Scientist: The target is a bacterial protein containing a thiamine pyrophosphate enzyme N-terminal TPP-binding domain.

Its sequence, possibly just one domain, is: MSEWADDIFNVLIEAGVRQVAYVPDMGHKRLIERCNADERMTAVLLTTEEEGVALLAGAWLGGERGVLLMQSSGIGNCINMFSLTRSCELPLLMLVTMRGQWREFNPWQKPMGRNAKKLLTTAGFDVEVVSKPGAAAETVAEAAEGVFKNNCRTAVLLHQKLTPKKTFGK

The starting 69-residue minibinder is: PRYKELVEELRRYGRRSSKARDYARQVLEAMAEEGKLTPRKARRAVETVDMLQDSGYLIARFMRGLARQ

A model of the two together, with the target as the first chain:
């Protein structure tokens, strides 16, 4: 069980987040489960991550706060779509579970994992990195404040070592 | 309400980008008339839909987030 995911869930609720857009992802499994189980959250399953950029732009203009969940490869699926939020001056909060960083055996994940921060910075995002579970809640809370109160676009990158591996005997 | 019916049509016809844009504008006008959106938010929403005009299903996603449907 990912305690940092439960902490993040509580932070999102307290920040007034009511819509969560996601593509299924093992790194966000616990957070996705919490969002689907809580009646205060509208959790929206996407086909591709760029759909979430459009959905949450709509949420914001409709008066609701939202968050987009993805793994690092999803950044590549959104690059062009990030122009929407920039051109229309809309905020966006993303939580990205990183691949290609640590004990990654799938070579497909390495190019995006290595370049994620650079690509997001080029697209105009503030980027925050979480390397320890104990920093996750505070980092997400600060990101949400900047996004929803100061109209920022912020991606919180959750280091791959935060993602649980096998749990023996469970 | 009339906007919920329009949202369902938009979802159904999302691949027809010319119709999706028109339906989205009708939904936004209806929401503004019903007091669900301020005139400023409605104008910003139309501008955003205009940016998406080549992708009917992205317009449908935008409108689902806005109308929670």
């Amino acid at each position: 069980m990912s305690e940092w995911a439960d902490d993040i869930f509580n932070v999102l609720i307290e920040a007034g987040v009511r819509q969560v857009a996601y593509v299924p992802d093992m790194g966000h499994k616990r957070l996705i489960e919490r969002c689907n189980a809580d009646e205060r959250m509208t959790a929206v399953l996407l086909t591709t991550e760029e759909e979430g950029v459009a959905l949450l732009a709509g949420a914001w203009l409709g008066g609701e706060r939202g968050v987009l969940l993805m793994q690092s490869s999803g950044i590549g699926n959104c690059i062009n779509m990030f122009s929407l939020t920039r051109s229309c001056e809309l905020p966006l909060l993303m939580l990205v579970t990183m691949r290609g960083q640590w004990r990654e055996f799938n070579p497909w994940q390495k190019p995006m994992g290595r370049n994620a921060k650079k690509l997001l910075t080029t697209a105009g995002f503030d980027v925050e990195v979480v390397s320890k579970p104990g920093a996750a809640a505070e980092t997400v809370a600060e990101a949400a404040e900047g996004v929803f109160k100061n109209n920022c676009r912020t991606a919180v990158l959750l280091h791959q070592k935060l993602t649980p591996k096998k749990t023996f005997g469970k | 309400p009339r906007y919920k019916e329009l949202v369902e049509e938009l979802r159904r016809y999302g691949r027809r980008s010319s119709k999706a844009r028109d339906y989205a504008r009708q939904v936004l006008e209806a929401m503004a008339e019903e007091g669900k959106l301020t005139p400023r938010k409605a104008r910003r929403a139309v501008e955003t839909v205009d940016m998406l005009q080549d992708s009917g299903y992205l317009i449908a996603r935008f409108m689902r987030g806005l109308a929670r449907q």

Where does it sit?

Colleague: On a mostly helical site. Target Ala54, Leu55, Ala57, Gly58, Leu61, Met81, Leu84 and Cys88 form a largely nonpolar surface, alongside polar Gln19, Glu50, Glu51 and Glu64. The binder meets it with helices 3 and 4. All structures and binding changes here are computed predictions, not lab measurements. Each variant is compared with the parent sequence, the best design so far.

Scientist: Can the variant with Lys41 to Arg and Arg68 to Lys out-bind the starting design?

Colleague: Yes, it is predicted to, and it becomes the parent sequence. In helix 3, position 41 only grazes the target around Leu61, before and after. In helix 4, Lys68 gives up arginine's hydrogen bond to target Thr42 and salt bridge with target Glu64. These contacts don't explain the gain.

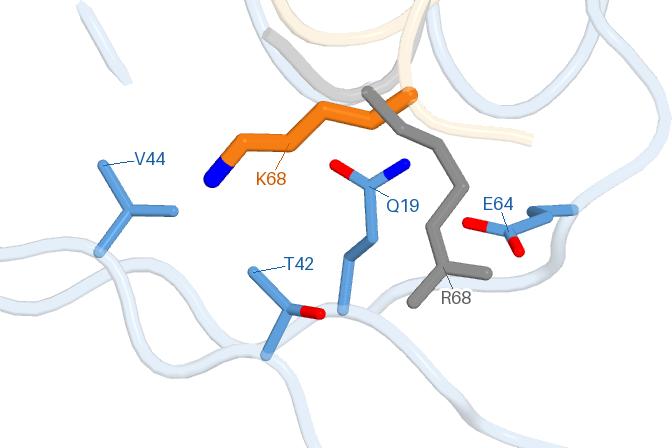
Arg68 to Lys, with the old side chain gray, the new one orange, and target Gln19, Thr42 and Glu64 blue. Only one of the repeated predictions is pictured each time, with dashes for its possible hydrogen bonds; a bond that most other predictions lack is treated as absent in the text.

Scientist: Would Thr48 to Val with Met51 to Glu bind better or worse than the parent sequence?

Colleague: Neither; predicted binding is about the same, so the parent sequence stays. In helix 3, valine rests against target Leu84 and Cys88, as the similarly shaped threonine does. Binder Glu51 keeps methionine's contact with target Cys88 and adds Leu84, while binder Arg61 loses its packing against target Leu55.

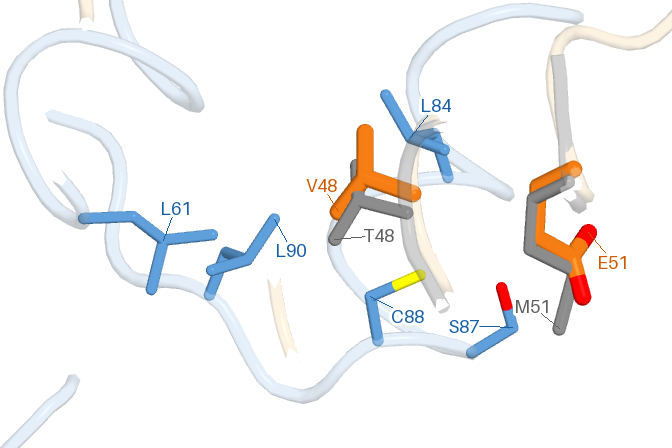
Thr48 to Val and Met51 to Glu beside target Leu84, Ser87 and Cys88.

Scientist: Is Phe62 to Glu with Leu66 to Glu an upgrade?

Colleague: No, it's a large predicted downgrade, with no reliable bound arrangement. In the parent's helix 4, Phe62 covers target Ala54, Ala57, Gly58 and Leu61, and Leu66 lies against that same glycine. Burying two negative charges on this nonpolar patch is probably too costly.

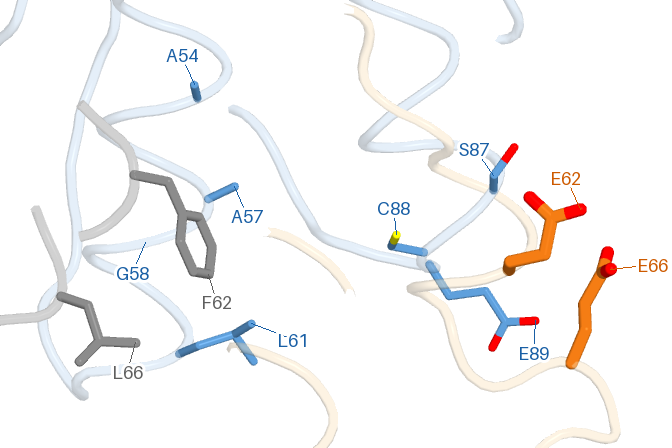
Phe62 to Glu and Leu66 to Glu, overlaid on the earlier pose, near target Ala54, Gly58 and Leu61.

Scientist: Does Arg44 to Tyr with Leu52 to Arg sacrifice binding strength?

Colleague: Yes, predicted strength falls sharply, and the binder cannot be placed with confidence. In the parent's helix 3, Arg44 touches target Leu61 and hydrogen-bonds to the backbone of target Cys88 and Glu89, while Leu52 sits against target Met81 and Leu84. Either a rigid ring at 44 or a charge among greasy neighbors at 52 could be responsible.

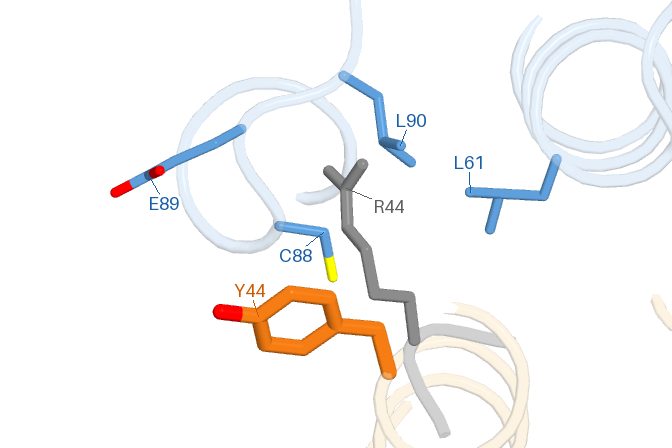
Arg44 to Tyr, overlaid on the earlier pose, near target Leu61, Cys88 and Glu89.

Scientist: Does the variant with Ala45 to Tyr and Lys68 to Arg lose or gain affinity?

Colleague: It loses a great deal of predicted affinity, and its placement becomes uncertain. The parent's Ala45, in helix 3, just brushes target Leu61. Since the starting design accommodates Arg68, the likelier cause is tyrosine crowding a space suited to alanine.

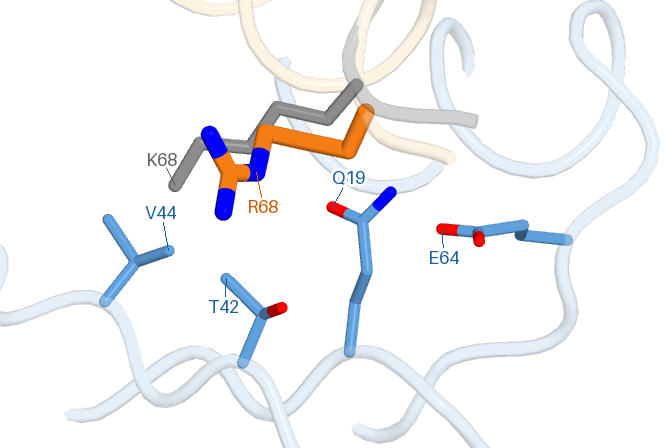
Lys68 to Arg with target Gln19, Thr42 and Glu64.

Scientist: Should I prioritize Thr48 to Trp with Tyr57 to Lys when choosing binders to make?

Colleague: No, deprioritize it; predicted binding falls. Trp48 reaches beyond target Leu84 and Cys88 to Ala57, Met81, Thr85 and Leu90. In helix 4, Lys57 trades a hydrogen bond to target Glu50 for one to Thr47, and forms a salt bridge with target Glu51. However, binder Arg44, Leu52 and Leu58 lose contact with target Glu89, Leu84 and Met81, respectively, suggesting that the bulky ring displaces its neighbors.

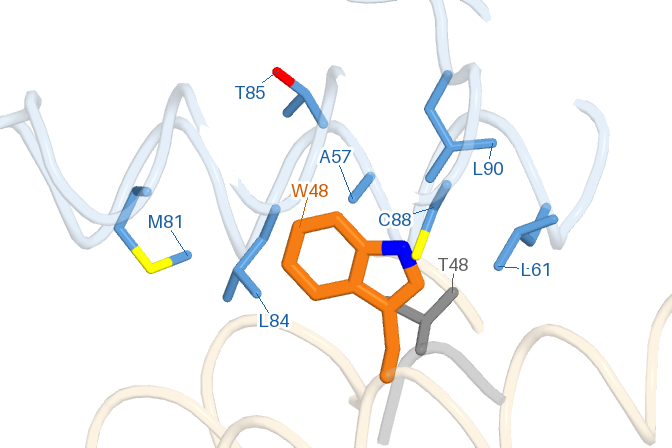
Thr48 to Trp among target Met81, Leu84, Thr85 and Cys88.

Scientist: Can a variant with Leu37 to Tyr, Leu58 to Phe, Leu66 to Gln and Gln69 to Asn out-bind the parent sequence?

Colleague: No, it falls far short in the prediction, without a dependable pose. Loop positions 37 and 69 have little or no target contact in the parent, whereas Leu58, in helix 4, nestles among target Glu50, Glu51, Ala54 and Met81. A larger ring there, or a polar amide at 66, may spoil the fit, but no mutation is isolated.

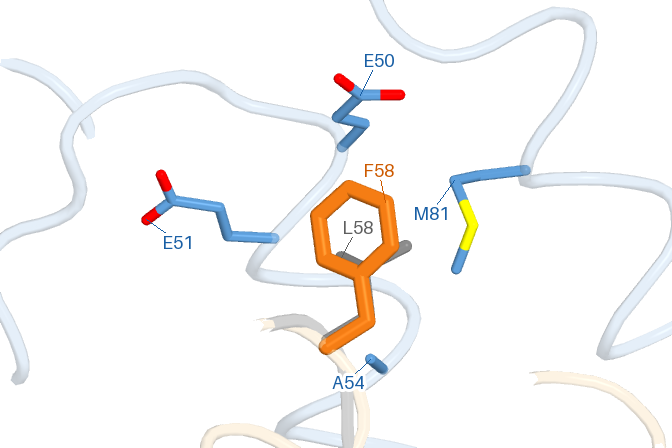
Leu58 to Phe among target Glu50, Glu51, Ala54 and Met81.

Scientist: Would Arg61 to Lys, Arg64 to Phe, Leu66 to Ile and Lys68 to His together bind better or worse?

Colleague: About the same, by prediction, so these helix 4 mutations aren't kept. Lys61 retains the salt bridge with target Glu51 but loses the hydrogen bond to target Leu45's backbone. Phe64 adds contact with target Val44, Ile66 with target Leu61, and His68 hydrogen-bonds to target Thr42 and Glu64. Gains and losses may cancel.

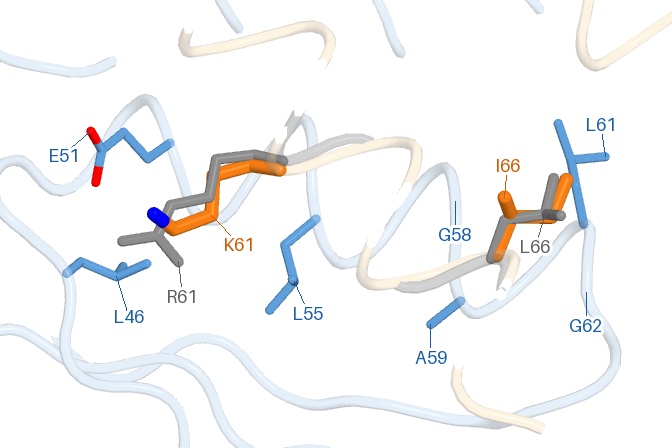
Arg61 to Lys and Leu66 to Ile with target Glu51, Leu55, Gly58 and Leu61.

Scientist: Is combining Arg44 to Tyr, Thr48 to Ser, Gly65 to Ser and Lys68 to Leu an upgrade?

Colleague: No, it's a steep computed downgrade. Tyr44 loses arginine's hydrogen bonds to the target backbone, and the smaller Ser48 only skims target Leu84 and Cys88. In helix 4, Ser65 adds contacts with target Leu55 and Ala59, and Leu68 leans on target Gln19, yet binder Leu52, Tyr57 and Arg61 all lose interactions. A side chain at 65 may wedge the surfaces apart, though the cause could be shared.

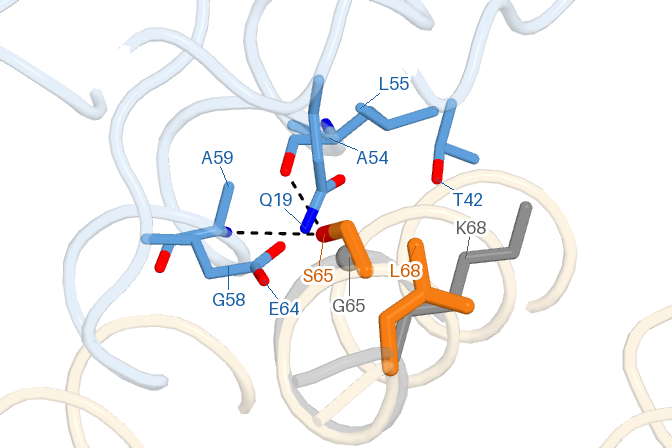
Gly65 to Ser and Lys68 to Leu near target Gln19, Leu55 and Ala59.

Scientist: Do Leu37 to Ile, Gly65 to Ala, Leu66 to Gln and Lys68 to Arg sacrifice strength?

Colleague: Yes, much of the predicted strength goes, and no convincing complex emerges. The parent's Gly65 hydrogen-bonds through its backbone to target Gln19, with Leu66 against target Gly58. Such a close approach may suit neither an added methyl at 65 nor a polar group at 66.

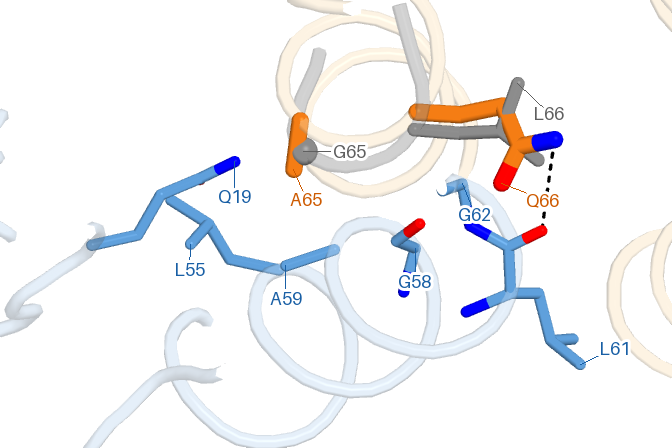
Leu66 to Gln and Gly65 to Ala near target Gln19, Gly58 and Ala59.

Scientist: Does Arg41 to Leu with Leu66 to Phe lose or gain affinity?

Colleague: It loses predicted affinity. Leu41 drops arginine's faint contacts with target Gly62 and Gly63. Phe66 spreads from target Gly58 onto Leu61 and Gly62, and adds a backbone hydrogen bond with that Gly58. The contacts don't readily account for the loss.

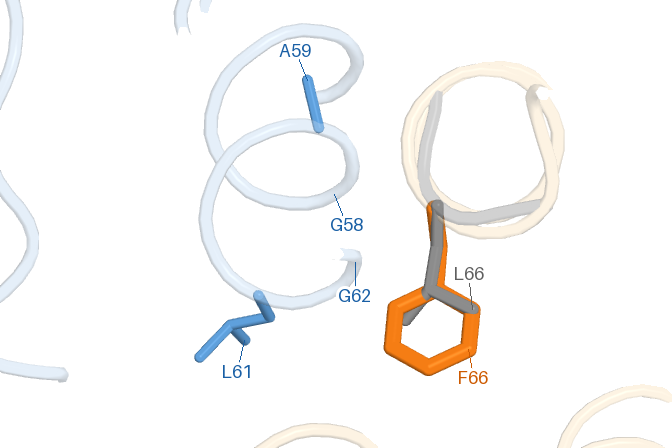
Leu66 to Phe beside target Gly58, Leu61 and Gly62.

Scientist: Should I prioritize the variant with Arg44 to Ala, Glu47 to Lys, Met51 to Glu and Met63 to Val?

Colleague: Yes; predicted binding rises, and this becomes the parent sequence. In helix 3, where Glu47 has no lasting contact, Lys47 hydrogen-bonds to target Ser87's backbone and lies against target Cys88. Ala44 gives up arginine's hydrogen bonds but still meets target Leu61, which binder Arg41 now packs against too. Binder Glu51 adds target Leu84, and position 63, in helix 4, stays off the interface. Lysine's reach and ability to donate hydrogen bonds plausibly help, but the gain belongs to the whole set.

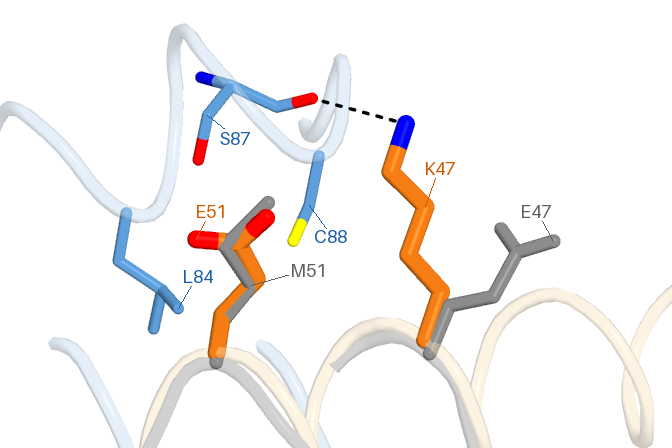
Met51 to Glu and Glu47 to Lys with target Leu84, Ser87 and Cys88.

Scientist: Can Gly65 to Asp with Leu66 to Ile out-bind this parent sequence?

Colleague: No, predicted binding falls far short, with no trustworthy pose. The parent's Leu66 contacts target Gly58, Leu61 and Gly62. Isoleucine is tolerated there in an earlier variant, so suspicion falls on aspartate, which brings bulk and charge where the binder's backbone approaches target Gln19.

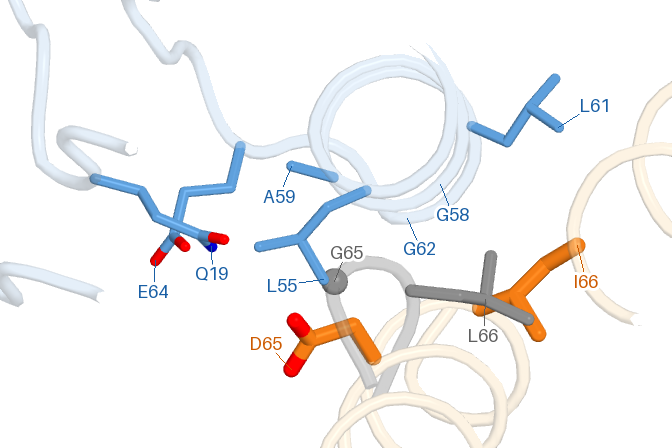
Leu66 to Ile and Gly65 to Asp near target Gln19, Leu55 and Gly58.

Scientist: Would Lys47 to Glu, Glu51 to Phe, Arg61 to Asp and Lys68 to Glu bind better or worse?

Colleague: Far worse, as modelled. Asp61 puts a negative charge beside target Glu51, replacing a salt bridge with likely repulsion, and loses the hydrogen bond to target Leu45. Glu47 and Glu68 lose hydrogen bonds to the backbone of target Ser87 and Gly62, respectively, while Phe51 shifts from target Cys88 toward Ser83. The reversal at 61 is a plausible contributor among several.

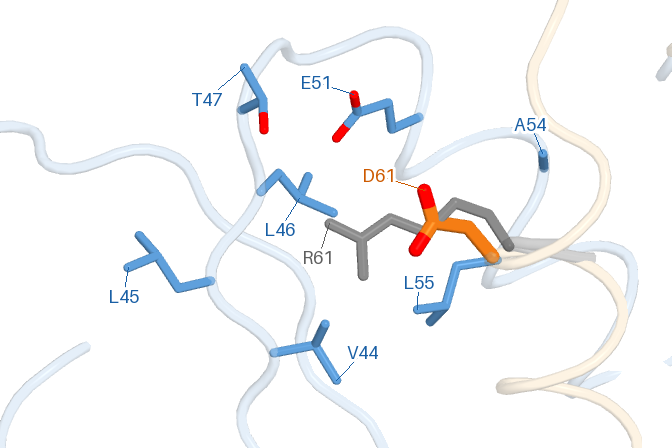
Arg61 to Asp with target Leu45, Glu51 and Leu55.

Scientist: Is Thr48 to Val with Gln53 to Gly an upgrade?

Colleague: Yes, it's a predicted upgrade, and both mutations join the parent sequence. The contacts don't show why: Val48 keeps threonine's partners, target Leu84 and Cys88, and loop position 53 has no stable contact either way. Valine may suit the nonpolar surface, or glycine may ease the turn between helices. The earlier variant containing Val48 only ties, so valine alone can't be credited.

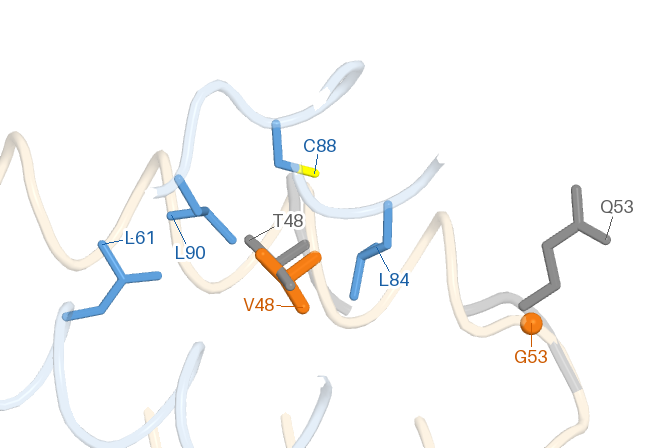
Thr48 to Val and Gln53 to Gly, shown with target Leu84 and Cys88.

Scientist: Does Glu8 to Arg with Tyr57 to Val sacrifice strength?

Colleague: No, predicted strength is preserved, and the parent sequence stays. Position 8, in helix 1, doesn't engage the target. Val57 touches target Glu51 as tyrosine does, suggesting the ring is dispensable.

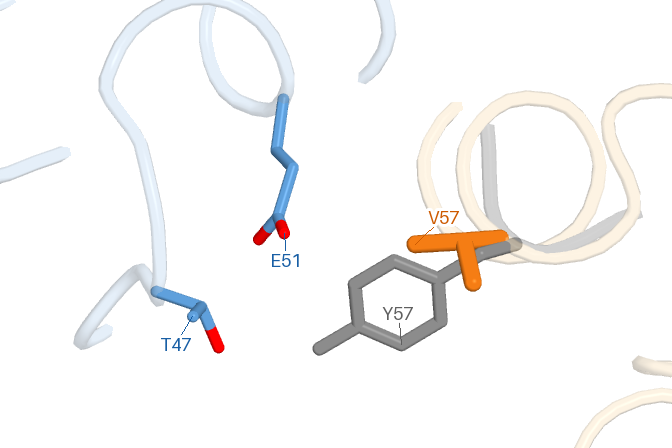
Tyr57 to Val near target Thr47 and Glu51.

Scientist: Does changing binder Glu51 to Val and Tyr57 to Ala lose or gain affinity?

Colleague: Neither is predicted, so the pair isn't kept. Val51 exchanges a hydrogen bond to target Ser87 for packing against target Leu84, while still touching Cys88. Ala57 loses contact with target Glu51. Both binder positions appear forgiving.

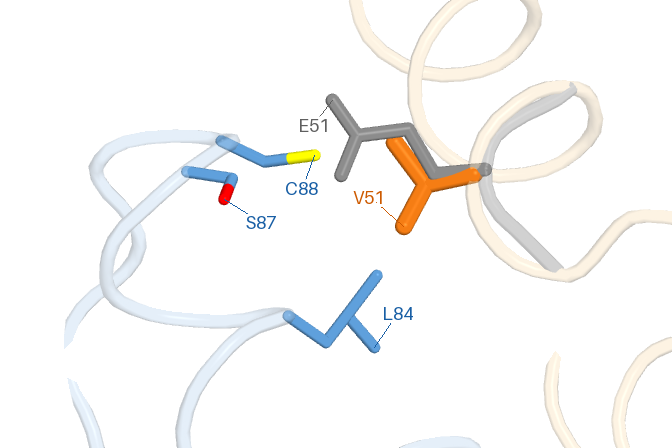
Binder Glu51 to Val beside target Leu84, Ser87 and Cys88.

Scientist: Should I prioritize Leu37 to Lys, Arg61 to Val, Gly65 to Leu and Leu66 to Val together?

Colleague: No; predicted binding plunges, and the binder's position is unresolved. Valine cannot reproduce Arg61's salt bridge with target Glu51, and leucine at 65 probably crowds the approach to target Gln19. The mutations at 37 and 66 may also contribute.

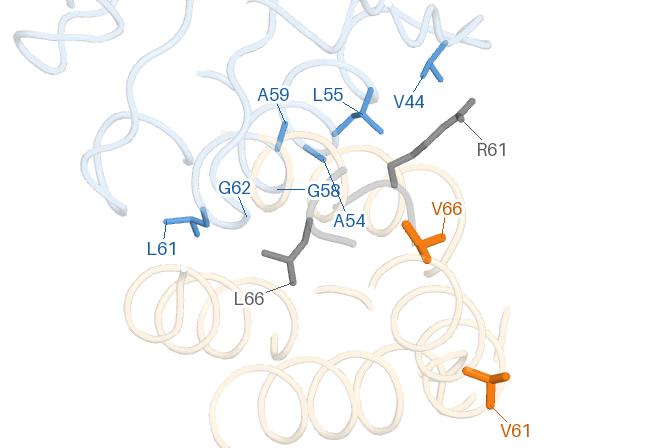
Arg61 to Val and Leu66 to Val, overlaid on the earlier pose, near target Leu55, Gly58 and Leu61.

Scientist: Which design is best overall?

Colleague: The one carrying Lys41 to Arg, Arg44 to Ala, Glu47 to Lys, Thr48 to Val, Met51 to Glu, Gln53 to Gly, Met63 to Val and Arg68 to Lys. It is predicted to bind far better than the start, with a confidently modelled interface.

Its sequence is: PRYKELVEELRRYGRRSSKARDYARQVLEAMAEEGKLTPRRARAAVKVVDELGDSGYLIARFVRGLAKQ

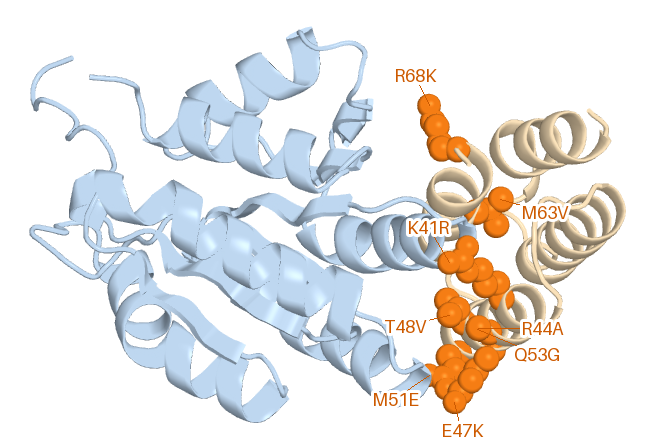
The final complex, with the target pale blue, the binder pale orange and side chains that differ from the start as orange spheres.

Scientist: What does this target want from a binder?

Colleague: The predictions favor a nonpolar core of well-matched size. On helix 3, Val48 and Leu52 cover target Met81, Leu84 and Cys88. On helix 4, Leu58, Phe62 and Leu66 follow the target helix bearing Ala54, Gly58 and Leu61. Around that core, they favor glycine at binder position 65, a positive side chain at 61 facing target Glu51, and possibly lysine at 47 reaching target Ser87's backbone. Binder positions 51 and 57 accept varied side chains.

They disfavor charges in the core, a negative residue at 61, any side chain at 65, and large aromatic rings at 44, 45 or 48. Because the mutations come in groups, each of these preferences is an inference. Extra contacts alone don't ensure better predicted binding, especially when neighboring residues lose theirs.